User: The target is a uracil-DNA glycosylase superfamily protein from Sphingomonadales, and the chain shown may be only one domain of it. The binder is a nanobody, numbered sequentially along the chain shown.
Target sequence: MAALPNLQIVVALGQVAHQSAVKVMGGRLPKATFAHGAEHRMPDGRILIDSYHPSRYNQNTGRIDDAMFEAVFARAVALRQMS
Starting nanobody: EVQLQASGGGLVQAGGSLRLSCAASGSNVTIIDSAWYRQSPGKERELVAKSEGGRLTYADSVKGRFTISNDAAKNTVDLQMNSLKPEDTAVYYCNALIITRRGGFYFFQTVWGQGTQVTVSS

Backbone model:
Amino acid sequence: MAALPNLQIVVALGQVAHQSAVKVMGGRLPKATFAHGAEHRMPDGRILIDSYHPSRYNQNTGRIDDAMFEAVFARAVALRQMS
Amino acid sequence: EVQLQASGGGLVQAGGSLRLSCAASGSNVTIIDSAWYRQSPGKERELVAKSEGGRLTYADSVKGRFTISNDAAKNTVDLQMNSLKPEDTAVYYCNALIITRRGGFYFFQTVWGQGTQVTVSS
Repeated sequence: MAALPNLQIVVALGQVAHQSAVKVMGGRLPKATFAHGAEHRMPDGRILIDSYHPSRYNQNTGRIDDAMFEAVFARAVALRQMS
Repeated sequence: EVQLQASGGGLVQAGGSLRLSCAASGSNVTIIDSAWYRQSPGKERELVAKSEGGRLTYADSVKGRFTISNDAAKNTVDLQMNSLKPEDTAVYYCNALIITRRGGFYFFQTVWGQGTQVTVSS
């Protein structure tokens, strides 16, 4: 029970950010596969959540909208509050 | 690195008022949730007030007298304390869930402020 109250939740925007975070947090690729909304519990104790980049292009092509992006943020807030 | 700075404490007579403020430092920082706690000598730290997504919760001992609020423009969380009593004497601590944006990442973490002393004389 050495669990600390300072658990961090990190949201990575896009596959490049995801790949960098997985390496820094001690995870392994391709095992931690990028997918919008996917949650990954990393070996360093942090939780990584994936999101498409909320760029105007992505929203215009239907890859992500404000509601989908906001849902990822809402999930991150909920996870942090449970700590 | 984000810091929370609590201020506004001091000495006040019973029946008086004080306003505590807790300011978040740093760039690209947003306060999501916040709370005020207090601790008297020889007692455990107790929740006074909290705001979670705009939902407000108050300890029974302060209901109707204290109001938590936030100012998004200043990145502060305030505690308005009215009708103060000697038993409100304590060190008050603020706490917030903050989001920091950096590059392609958003970081969600909880940060504590330093205490500010409130002393209510009878």
What does the site look like?

Reply: It centers on a target strand, Gln8 to Leu13, flanked by helix residues Ala17, Ser20 and Ala21 on one side and Phe69, Phe73, Ala76, Val77 and Arg80 on the other. Loop residues Asn6, Leu7 and His53 complete it. Most of this surface is hydrophobic, with Arg80 as a charged exception. The nanobody's CDR3 runs along the strand: the backbones of its Gly104, Tyr106 and Phe108 hydrogen-bond with those of the target's Leu13, Val11 and Ile9. The structures are models, and every effect on binding discussed here comes from a structure prediction model's assessment of the interface, not from an experiment.

User: Start with Thr110, at the end of CDR3. Tell me if Thr110Leu compromises binding.

Reply: No, predicted binding is intact, and the reference stays as it is. Thr110 hydrogen-bonds to the target's Arg80. Leu110 cannot, but it packs against the same arginine. Elsewhere, the binder's Tyr93 gains contact with the target's Met1, and Trp112 with Leu4. Hydrophobic contact may make up for the lost hydrogen bond.

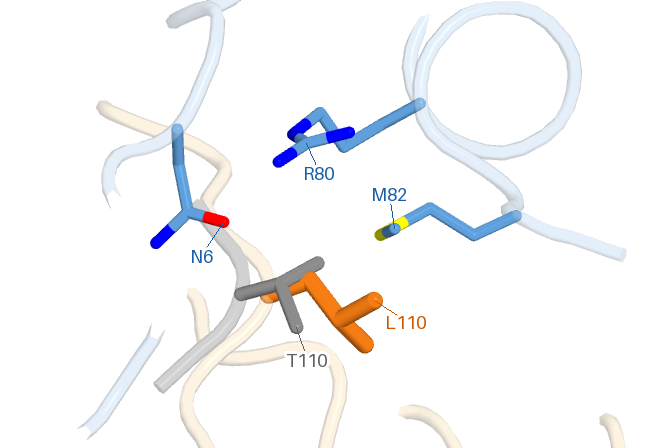
Thr110Leu, with the old side chain in gray, the new one in orange and the target's Asn6, Arg80 and Met82 in blue. Throughout, dashed lines are the polar contacts of just the one model drawn; the text counts only contacts that most of the models share.

User: I need a binder at least as good as the reference. Does the Tyr106Pro mutant, changed in the middle of CDR3, clear that bar?

Reply: No, it is predicted to fall far short, so Tyr106 stays. In the reference, Tyr106 pairs backbone to backbone with the target's Val11, while its ring packs on Leu13, Phe69 and Phe73. With Pro106, the model no longer settles on a confident placement. Proline has no backbone N–H and stiffens the chain, which probably disrupts the pairing with the strand.

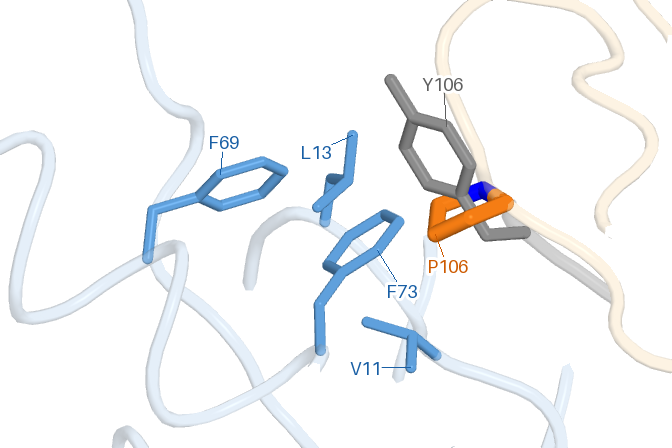
Tyr106Pro, laid onto the earlier design's pose, near the target's Val11, Leu13, Phe69 and Phe73.

User: Assess whether Phe108Asn, two residues further along CDR3, damages binding to the target.

Reply: It does; predicted binding suffers badly, and Phe108 is kept. Besides its backbone hydrogen bond with the target's Ile9, Phe108 packs on Ile9, Val11, Phe73, Ala76 and Val77. The Asn108 mutant has no reliable modelled pose. The likely reason is that a small, polar side chain is a poor substitute for an aromatic ring among so many hydrophobic neighbors.

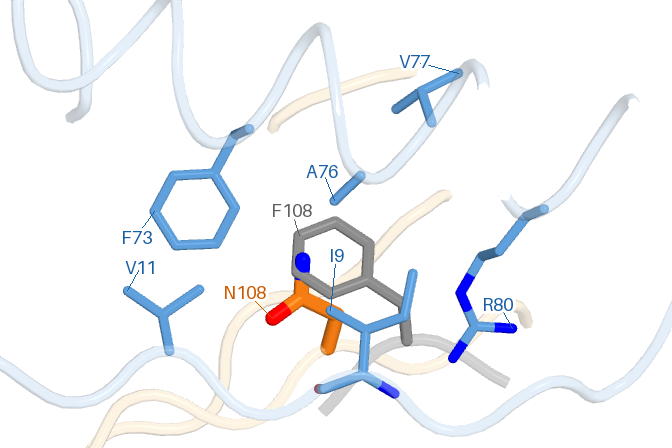
Phe108Asn near the target's Ile9, Val11, Phe73, Ala76, Val77 and Arg80.

User: Briefly: Glu52Arg, in CDR2, and binding?

Reply: Improves it, by prediction, so Arg52 joins the reference. Glu52 makes only slight contact with the target's Gln81, whereas Arg52 packs against it. The longer side chain probably covers more of that residue.

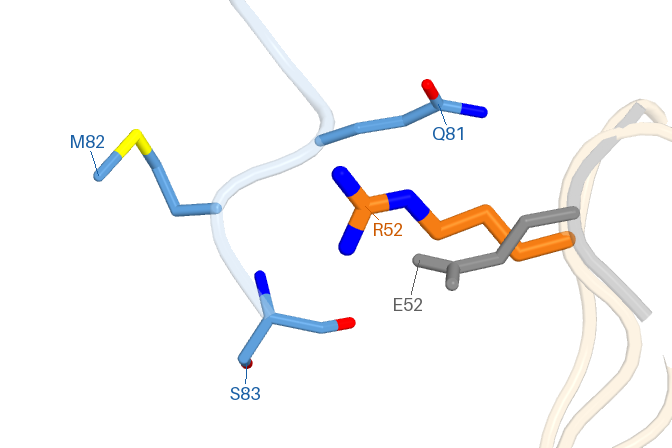
Glu52Arg near the target's Gln81, Met82 and Ser83.

User: Next door in CDR2, tell me if Gly53Asp compromises binding.

Reply: No, binding is predicted to hold steady, and Gly53 remains. Gly53 has no lasting contact with the target, while Asp53 hydrogen-bonds to Gln81. That extra bond brings no predicted gain, and the contacts do not show why.

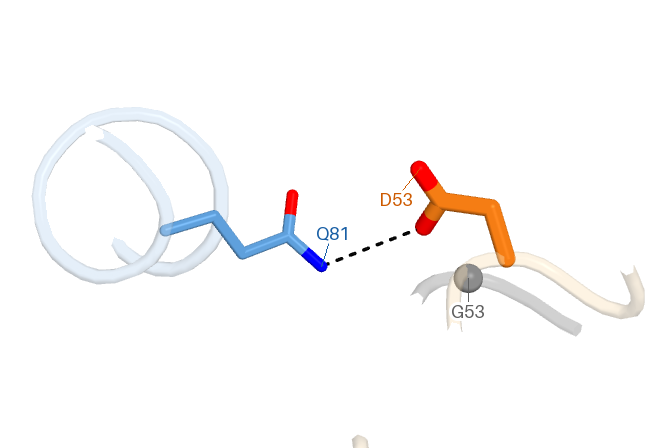
Gly53Asp near the target's Gln81.

User: Does the Asp33Asn mutant, edited in CDR1, bind at least as well as the reference?

Reply: No, it is predicted to fall short, so Asp33 stays. Asp33 hydrogen-bonds to the target's Gln81; Asn33 merely grazes Val77 and Gln81. The two side chains are nearly the same size, so the loss of negative charge is a plausible cause.

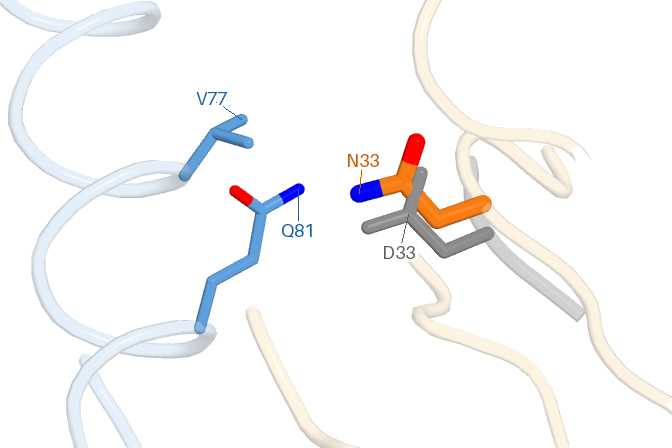
Asp33Asn near the target's Val77 and Gln81.

User: Assess whether Leu97Tyr, early in CDR3, damages binding.

Reply: It doesn't; predicted binding improves, and Tyr97 is carried forward alongside Arg52. Leu97 packs on the target's Val77 and Arg80. Tyr97 keeps the contact with Arg80, and its side chain hydrogen-bonds to the backbone of Ala76. Its neighbors shift too: Asp33 leaves Gln81 and forms a salt bridge with Arg80, Arg52 also leaves Gln81 and now sits near the like-charged Arg80, and Phe108 loses Val77. Tyrosine's ability to pack and hydrogen-bond at once may explain the gain, though the contacts cannot separate that from the shifts around it.

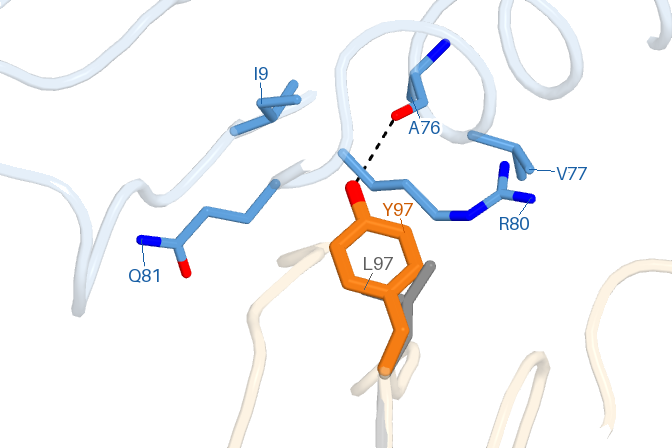
Leu97Tyr near the target's Ile9, Ala76, Val77, Arg80 and Gln81.

User: Briefly: Asp33Asn again, now in the reference with Arg52 and Tyr97, and binding?

Reply: Impairs it, the model predicts, so Asp33 is kept once more. Here Asp33 packs on the target's Arg80 and forms a salt bridge with it, while Asn33 has only a faint contact with Gln81. Arg52 moves from Arg80 back to Gln81, and Thr110 gains a hydrogen bond to Arg80, but these do not make up the difference. As before, losing the negative charge is the likely problem.

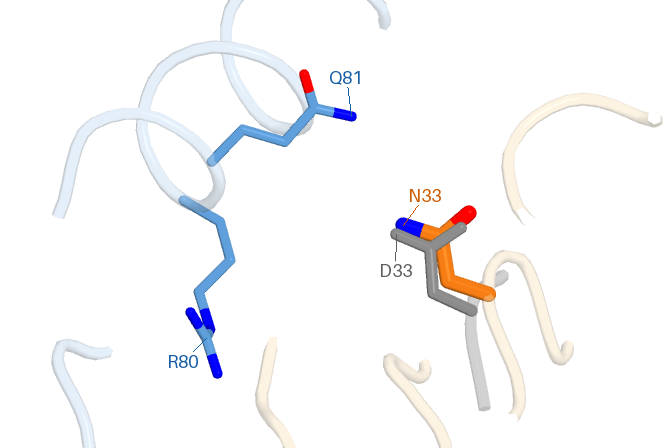
Asp33Asn, in the reference carrying Arg52 and Tyr97, near the target's Arg80 and Gln81.

User: Back to the middle of CDR3. Tell me if Tyr106His compromises binding.

Reply: No, predicted binding is unharmed, though no better, and Tyr106 remains. Tyr106 currently pairs with the target's Val11 through its backbone and packs on Leu13 and Phe73. His106 keeps the pairing and the Leu13 contact but loses Phe73. Keeping the backbone bond may matter more here than that one ring contact.

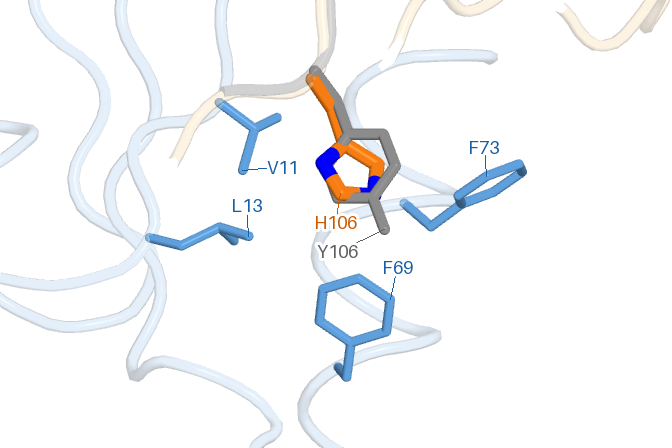
Tyr106His near the target's Val11, Leu13, Phe69 and Phe73.

User: And the Tyr106Phe mutant: is it at least as good as the reference?

Reply: Yes, it is predicted to match it, without surpassing it, so the reference is unchanged. Phe106 keeps the backbone bond with the target's Val11 and the packing on Leu13 and Phe73. Only the hydroxyl is gone, and it seems to contribute little.

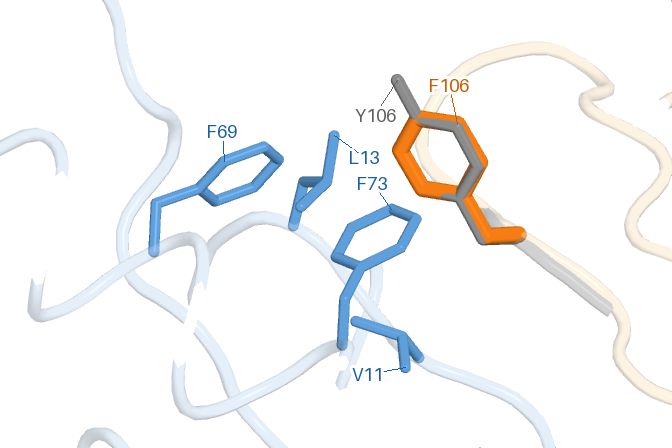
Tyr106Phe near the target's Val11, Leu13, Phe69 and Phe73.

User: Assess whether Phe107Val, the next residue in CDR3, damages binding.

Reply: It doesn't; binding is predicted to be stable, and Phe107 stays. Phe107 packs on the target's Val10, while the smaller Val107 only brushes Gln8, Ile9 and Val10. A hydrogen bond between the binder's Gln109 and the target's Gln8 also disappears. Neither loss appears costly, which suggests this spot depends little on a large side chain.

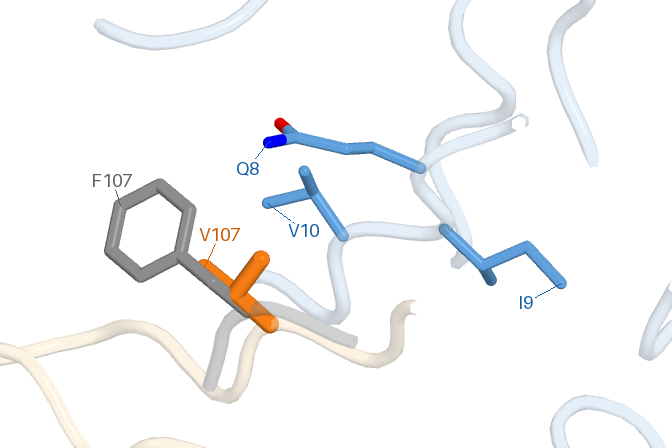
Phe107Val near the target's Gln8, Ile9 and Val10.

User: Briefly: Ile99Val, earlier in CDR3, and binding?

Reply: No predicted effect, and Ile99 is retained. Both side chains pack on the target's Phe73, and in the mutant Tyr106 also touches Phe69. Valine is just slightly smaller and equally hydrophobic, so similar behavior is unsurprising.

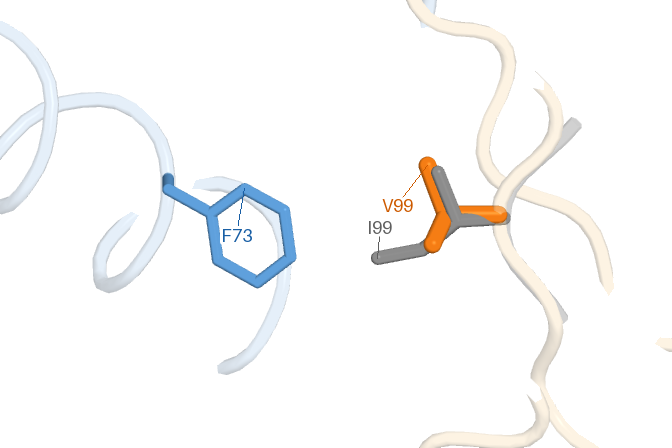
Ile99Val near the target's Phe73.

User: Tell me if Phe105Leu, also in CDR3, compromises binding.

Reply: No, binding is predicted to be intact, with Phe105 left in place. Either residue packs on the target's Val10, Ala12, Ala17 and Ala21, and the mutant's Tyr97 also reaches Val77. This patch seems to need a sizable hydrophobic side chain more than an aromatic one.

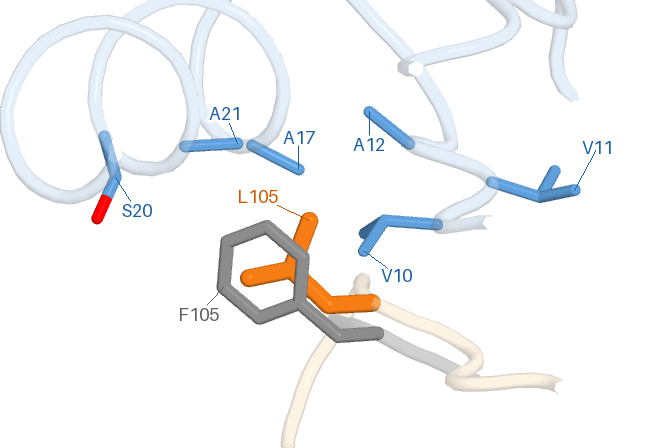
Phe105Leu near the target's Val10, Val11, Ala12, Ala17, Ser20 and Ala21.

User: Position 52 once more: does Arg52Glu, which restores the starting residue beside Tyr97, give a mutant at least as good as the reference?

Reply: No, it is predicted to be worse, so Arg52 stays. Arg52 packs on the target's Arg80 despite their like charges. Glu52 forms a salt bridge with Arg80, which ought to look favorable, so the contacts do not explain the loss. Still, arginine is predicted to beat glutamate here both with Leu97 and with Tyr97.

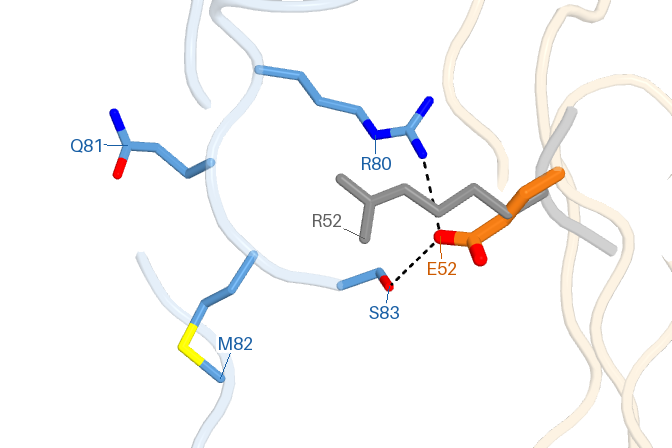
Arg52Glu near the target's Arg80, Gln81, Met82 and Ser83.

User: Assess whether Phe107Tyr damages binding.

Reply: It doesn't; predicted binding is unchanged, and Phe107 stays. Tyr107 packs on the target's Val10 just as Phe107 does. Tyr97 gains contact with Val77 and Tyr106 with Phe69, without a predicted benefit. The added hydroxyl finds no partner on the target, which fits the neutral result.

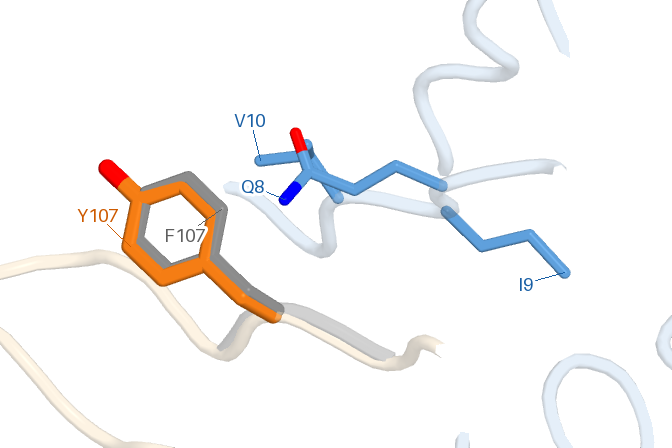
Phe107Tyr near the target's Gln8, Ile9 and Val10.

User: Briefly: Gly104Asn, in CDR3, and binding?

Reply: Improves it, by prediction, and Asn104 enters the reference. The backbone hydrogen bond with the target's Leu13 is preserved, and Asn104 adds another to His53. Glycine has no side chain to offer, so the new polar contact is the likely source of the gain.

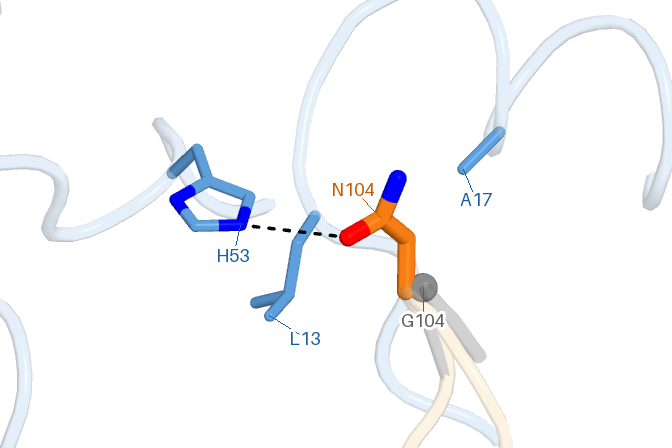
Gly104Asn near the target's Leu13, Ala17 and His53.

User: Which design is best overall, then?

Reply: The one carrying Glu52Arg, Leu97Tyr and Gly104Asn. It is predicted to bind far better than the starting nanobody, with a confidently modelled interface, though whether it really binds is unknown.
Best design: EVQLQASGGGLVQAGGSLRLSCAASGSNVTIIDSAWYRQSPGKERELVAKSRGGRLTYADSVKGRFTISNDAAKNTVDLQMNSLKPEDTAVYYCNAYIITRRGNFYFFQTVWGQGTQVTVSS

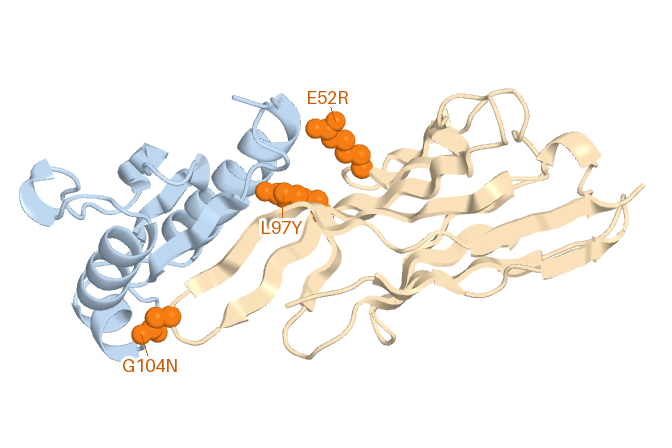
The whole modelled complex, with the target in pale blue, the binder in pale orange and the side chains that differ from the start as orange spheres.

User: What does this target want from a binder?

Reply: The predictions favor a CDR3 that pairs with the target's strand through the backbones of residues 104, 106 and 108. Position 108 carries much of the hydrophobic contact and favors phenylalanine; avoid a small polar residue like asparagine. Position 106 accepts tyrosine, phenylalanine or histidine, but not proline. Position 105 wants a large hydrophobic residue, either phenylalanine or leucine, and 99 accepts isoleucine or valine. Position 107 is tolerant.

Around the edges, polar groups help in specific places. Asparagine at 104 can reach His53, and tyrosine at 97 can pack on Arg80 while bonding to the backbone of Ala76. At 33, keep the aspartate: asparagine is predicted to be worse in both references tried, although the final model shows no lasting contact from Asp33. At 52, arginine is favored over glutamate, for reasons the contacts leave open. An added hydrogen bond is no guarantee, though: Gly53Asp gains one with no predicted benefit, and Thr110Leu loses one at no predicted cost.